Student: The target is uncharacterized protein R00369 from Rhizobium meliloti.

Target sequence: MLYAVLCYNDESVTSAWSKEEDERVMRDLSAVQRKYVEAGKLGPVARLVPTTAAATLRHSAGETIVMDGPFAETKEQLLGFYLIDCASLDEALDFARDLSNANPSTGSYEVRPLALYKPGELPS

Starting minibinder: HLSPAEFQRFMEDLLREARARDLTQNQVAGILQSLVDQGVISRRQARDAQLWQIENLTEEERRRFMR

Predicted complex (target, then binder):
Amino acid sequence: MLYAVLCYNDESVTSAWSKEEDERVMRDLSAVQRKYVEAGKLGPVARLVPTTAAATLRHSAGETIVMDGPFAETKEQLLGFYLIDCASLDEALDFARDLSNANPSTGSYEVRPLALYKPGELPS
Amino acid sequence: HLSPAEFQRFMEDLLREARARDLTQNQVAGILQSLVDQGVISRRQARDAQLWQIENLTEEERRRFMR
Repeated sequence: MLYAVLCYNDESVTSAWSKEEDERVMRDLSAVQRKYVEAGKLGPVARLVPTTAAATLRHSAGETIVMDGPFAETKEQLLGFYLIDCASLDEALDFARDLSNANPSTGSYEVRPLALYKPGELPS
Repeated sequence: HLSPAEFQRFMEDLLREARARDLTQNQVAGILQSLVDQGVISRRQARDAQLWQIENLTEEERRRFMR
């Protein structure tokens, strides 16, 4: 079954990382990704640009408006996501633990099964 | 907030500085957010500057960032 792993962190913390810290985290995350690619379990991976680049379209009272920034002020912001093929929630949580160990700073990983998956045809 | 000409120069200066200091995308975003908090640029200007910088990365810079 496919699970989404939604990665959150405080952008005030991640923006304060040194270049060395950022590179170490990215390197360790890449190693986790390779492990699960080799196991045939890792699907799409997306890393988002920080919320400085966000825009939000909101439907309100029969109208749409576009606002600059993320949909809400939050303590942690969505950084990206993974799709993973796991036999259980516990297996998907083990993957999230591997991600957490690769990034020892604060952060949260929301794991949810997919109700529907349509891969589409996006260029890579 | 900055005029269009001032903003274009700001974006060019930011890219040059980011390259010279080897800043990460997280660090660039932090600088932009700090300037928004200080009222120097608008949130829209910060979004446009972040996207402009990313669009002006070389392929090598993109690969390094995405590795």

Tutor: The structures and outcomes here are all computed predictions, with nothing measured in a lab.

Student: What does Arg44Asp, in the binder's third helix, do?

Tutor: Predicted binding is greatly reduced. Arg44 lies against target Asp68, whereas the mutant cannot be placed reliably on the target. Putting an acid beside an acid probably causes repulsion. The starting design remains the parent.

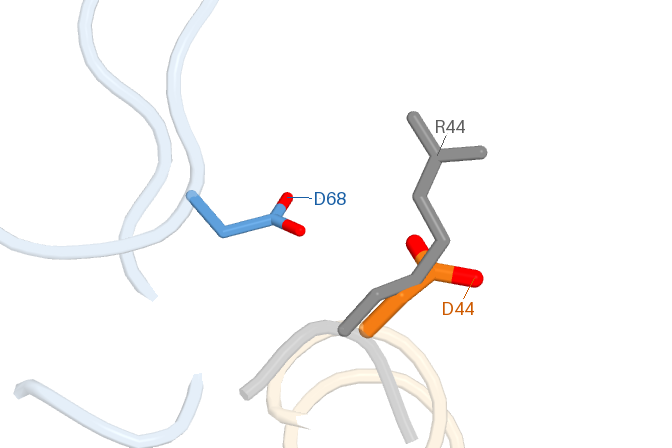
Arg44Asp beside target Asp68, with the old side chain gray, the new one orange and target residues blue. The close-ups each come from a single predicted structure, whose polar contacts are dashed; a bond that most other predictions lack is treated as absent in the text.

Student: And Phe65Arg, in the fourth helix?

Tutor: It is predicted to be slightly beneficial, and this mutant becomes the parent. Phe65 only grazes target Arg47, and the new arginine has no consistent partner, so the contacts do not explain the gain.

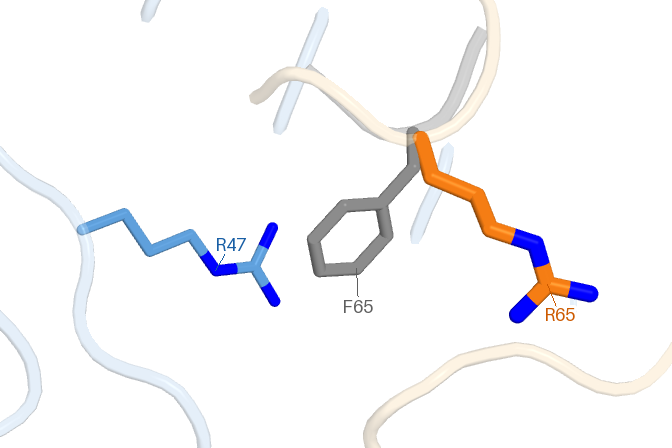
Phe65Arg, shown with target Arg47.

Student: What about Asn26Gln, in the second helix?

Tutor: This is a poorer predicted binder, so Asn26 stays. Asparagine rests on target Thr14 and hydrogen-bonds to target Asp22. Glutamine touches target Thr14 and Ser15 but loses that bond, perhaps because its extra methylene carries the amide too far. Binder Asp22 and Arg67 also come near like charges, target Glu23 and Arg47 respectively.

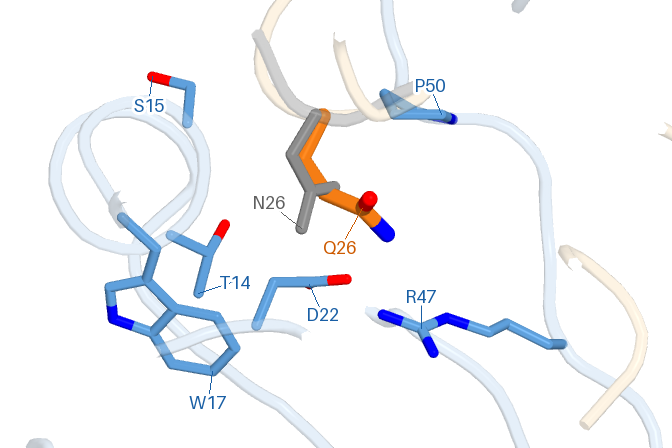
Asn26Gln among target residues including Thr14, Ser15 and Asp22.

Student: How does Gln25Phe, next door, fare?

Tutor: Predicted binding is reduced, and the parent stands. Gln25 sits against target Pro50, which the ring hardly reaches, so the added hydrophobic surface seems to buy little packing. Binder Arg43 gains a hydrogen bond to the backbone of target Asp68, but binder Arg44 loses its salt bridge to that residue.

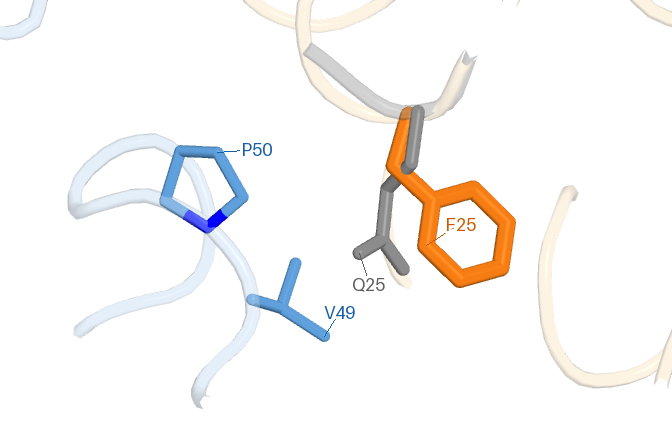
Gln25Phe with target Val49 and Pro50.

Student: What happens with Gln27Ile, in the same helix?

Tutor: It is predicted to be strongly deleterious and is dropped. Gln27 hydrogen-bonds to the backbone of target Trp17, in a loop. An isoleucine side chain cannot make that bond, which may be why no dependable binding arrangement emerges.

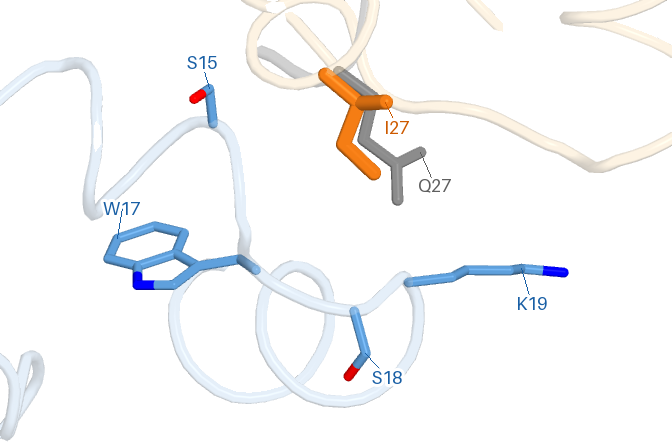
Gln27Ile with target Ser15, Trp17, Ser18 and Lys19.

Student: And Gln33Tyr, further along that helix?

Tutor: The mutant is a poorer predicted binder and is set aside. Gln33 just brushes target Thr52. Tyrosine packs against it and hydrogen-bonds to target Thr51 and to the backbones of both threonines. These richer contacts do not explain the decline, though binder Asp22 again approaches target Glu23.

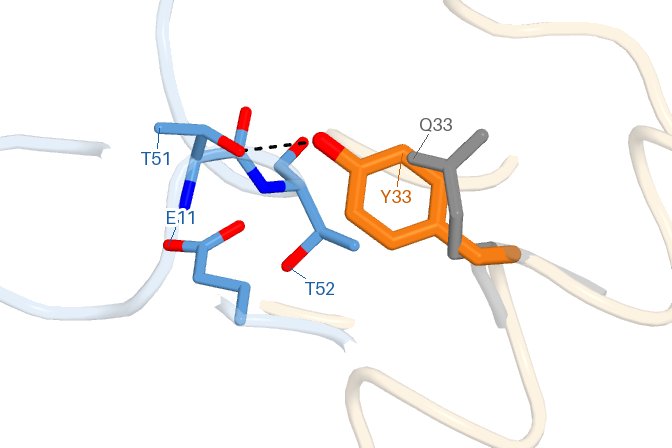
Gln33Tyr with target Glu11, Thr51 and Thr52.

Student: Back in the third helix, what does Arg44Lys do?

Tutor: Predicted binding is essentially unchanged, and the parent keeps arginine. Both side chains lie against target Asp68, although only arginine forms a salt bridge. Taken with the aspartate mutant, this suggests that a compatible charge matters more than that particular bridge.

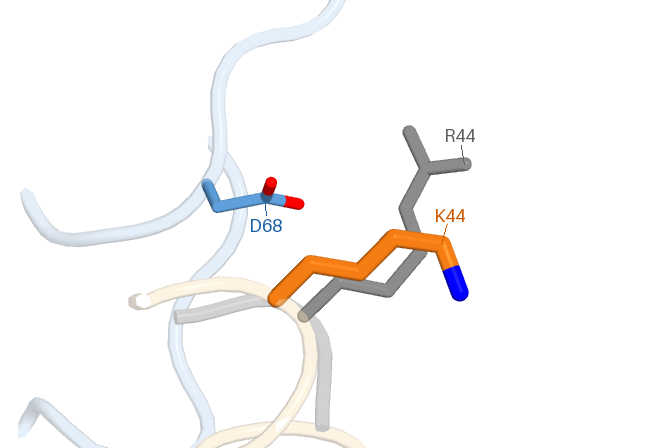
Arg44Lys beside target Asp68.

Student: What about Gln25Val?

Tutor: It is predicted to be deleterious, so it is not kept. Where glutamine packs against target Pro50, valine only skims target Val49 and Pro50. The short, branched side chain may lack reach, and it is also less suited to a helix.

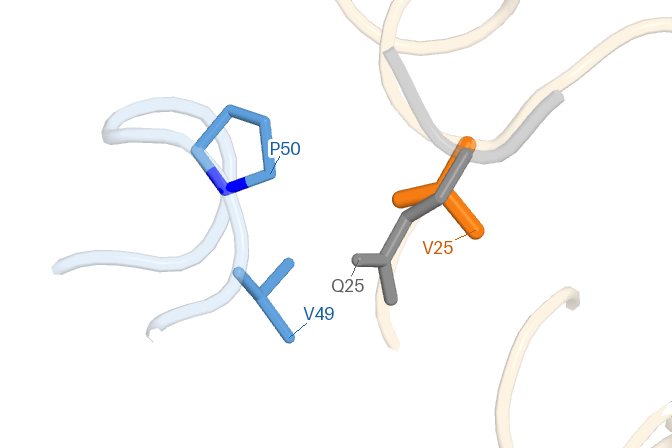
Gln25Val with target Val49 and Pro50.

Student: How does Thr24Tyr, in the loop before the second helix, turn out?

Tutor: It is a far poorer predicted binder and is discarded. Thr24 nestles against target Lys19 and Asp22, while the mutant has no trustworthy modelled position. A large ring probably does not fit the space that threonine fills.

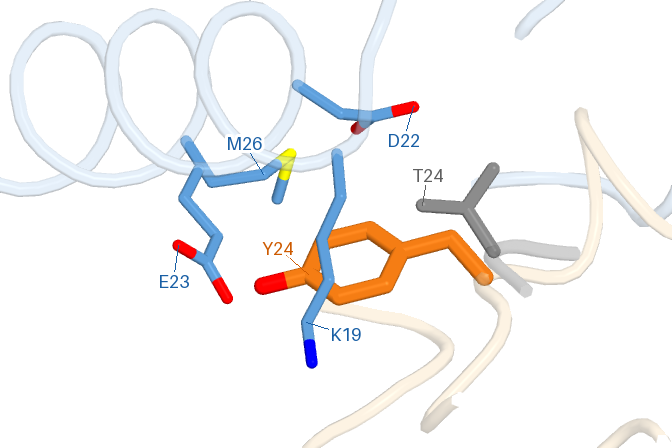
Thr24Tyr with target Lys19, Asp22, Glu23 and Met26.

Student: And Asp22Gln, in that same binder loop?

Tutor: Predicted binding is slightly improved, making this the new parent. Glutamine gives up aspartate's salt bridge with target Lys19 but still rests against it. Target Asp22 and Glu23 are nearby, so shedding a negative charge may make up for the lost bridge.

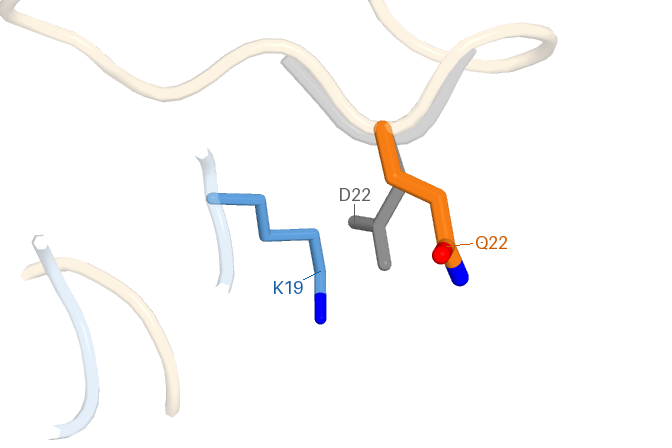
Binder Asp22Gln beside target Lys19.

Student: What does Gly30His do in the second helix?

Tutor: Predicted binding is sharply reduced, and glycine stays. Gly30 makes glancing contact with target Ser15, and with histidine the docking becomes uncertain. Having no side chain here may be what lets the helix approach the target closely.

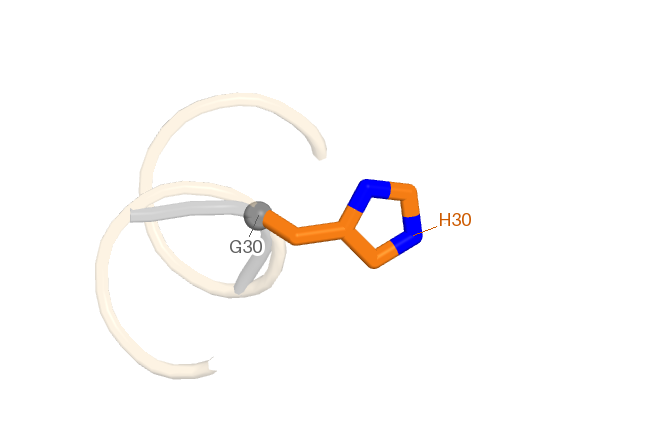
Gly30His, with the old binder laid onto the new pose and no target residue near enough to draw.

Student: What about Thr24Lys?

Tutor: This replacement is predicted to be highly deleterious, so threonine is retained. In place of its packing against target Lys19 and Asp22, there is no reliable complex to inspect. Repulsion from target Lys19 could contribute, but since uncharged tyrosine also fares badly, size or loop shape is the likelier shared cause.

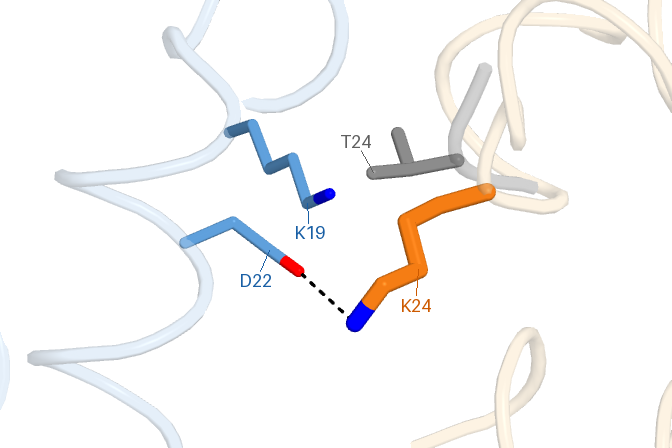
Thr24Lys with target Lys19 and Asp22.

Student: And Arg43Leu, in the third helix?

Tutor: It gives a poorer predicted binder and is not carried forward. Arg43 lies on target Asp68 and forms a salt bridge with target Glu73. Leucine scarcely meets the former and cannot pair with the latter, so it seems ill suited to this acidic patch. Binder Gln25 also loses its packing against target Val49 and Pro50.

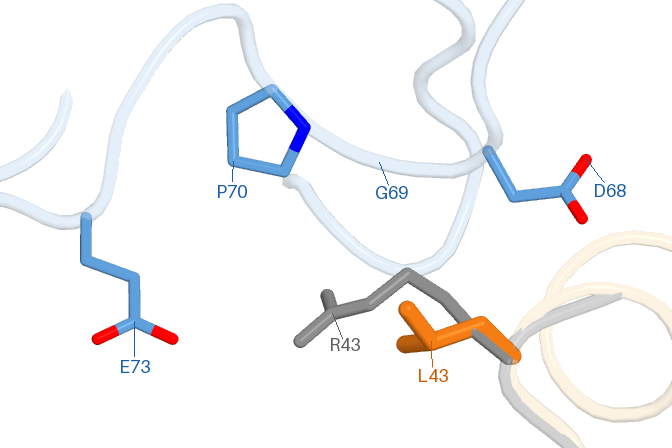
Arg43Leu with target Asp68, Gly69, Pro70 and Glu73.

Student: What happens with Arg67Tyr, at the binder's C terminus?

Tutor: It is predicted to be neutral, and the parent stays as it is. Arg67 merely grazes target Ser30. Tyrosine settles against target Leu48 and Val49, while binder Met66 picks up target Glu23 and Met26. However, binder Gln25 loses its packing with target Val49 and Pro50, as does binder Arg43 with target Asp68. The gains and losses may cancel.

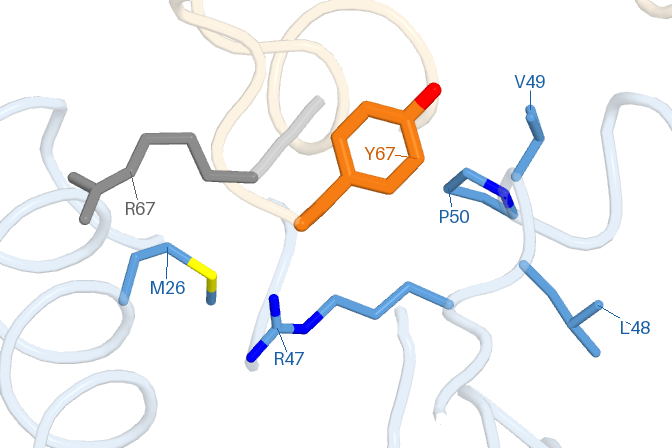
Arg67Tyr with target residues including Met26, Leu48 and Val49, the old binder laid onto the new pose.

Student: How does Gln25Glu fare?

Tutor: Predicted binding is improved, and this mutant becomes the parent. Glutamine touches target Val49 and Pro50 and glutamate only Pro50, so packing does not account for it. Unlike phenylalanine or valine, glutamate preserves glutamine's shape, and its charge may be attracted to target Arg47, although no salt bridge to it appears in this mutant.

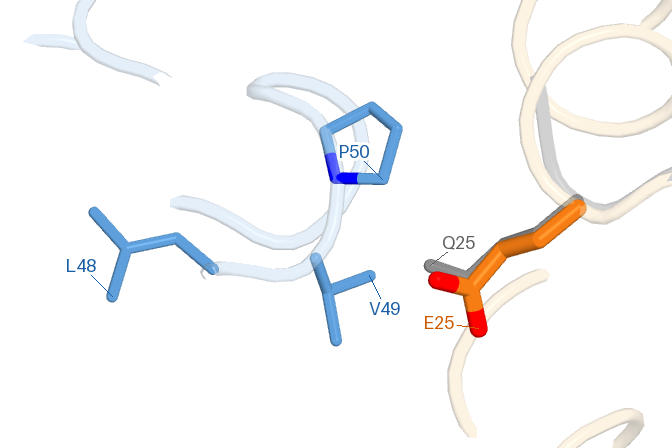
Gln25Glu with target Leu48, Val49 and Pro50.

Student: And Arg65Lys, in the fourth helix?

Tutor: It is predicted to be deleterious, so arginine remains. Arg65 lightly brushes target Arg47 and Val49, whereas lysine makes no lasting contact. Binder Glu25 gains a salt bridge with target Arg47 and packing with target Val49, but binder Arg43 stops packing against target Asp68. That loss may matter, though the contacts leave the cause unclear.

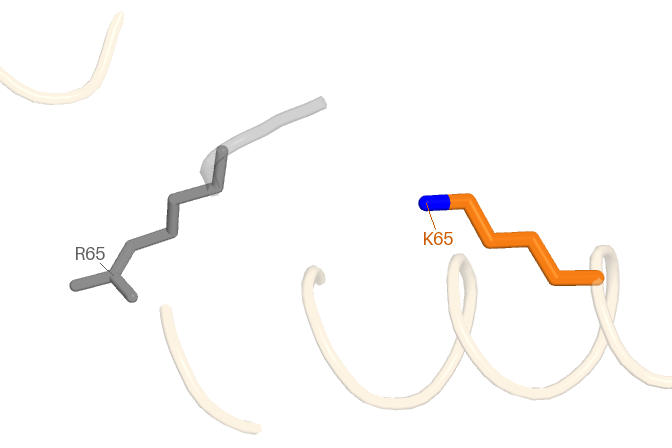
Arg65Lys, with the old binder laid onto the new pose and no target residue near enough to draw.

Student: Which design comes out best overall?

Tutor: The one carrying Asp22Gln/Gln25Glu/Phe65Arg. It is a far better predicted binder than the starting design, and its interface is modelled with moderate confidence.

Final sequence: HLSPAEFQRFMEDLLREARARQLTENQVAGILQSLVDQGVISRRQARDAQLWQIENLTEEERRRRMR

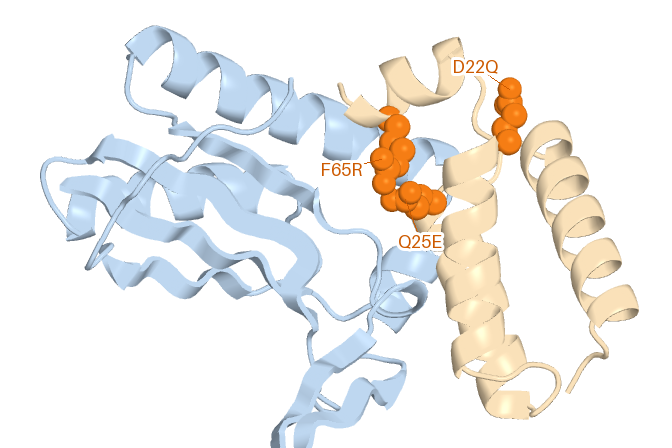
The whole final complex, with the target pale blue, the binder pale orange and the side chains of Asp22Gln/Gln25Glu/Phe65Arg as orange spheres.

Student: So what does this target want from a binder?

Tutor: The predictions favor a close, polar fit around the binder's second helix. That means a small Thr24 against target Lys19 and Asp22, Asn26 bonding to target Asp22, Gln27 bonding to the backbone of target Trp17, and glycine at binder position 30. They prefer glutamate at binder position 25, which joins Ala29 against target Pro50, and slightly prefer glutamine to aspartate at binder position 22. Arginine does best of the residues tried at binder position 65.

On the third helix, they favor positive side chains at positions 43 and 44, facing the acidic patch of target Asp68 and Glu73. Binder Arg47 also pairs with target Asp68 and makes a backbone hydrogen bond with target Thr52, while binder Gln50, Leu51 and Ile54 cover target Val49 and Ala53, though no mutant tests those four positions.

The predictions argue against bulk at binder positions 24 and 30, a longer amide at 26, an acid at 44, and hydrophobic replacements at 25, 27 and 43. Nor do they reward extra contacts for their own sake: tyrosine at 33 or 67 adds contacts without improving predicted binding.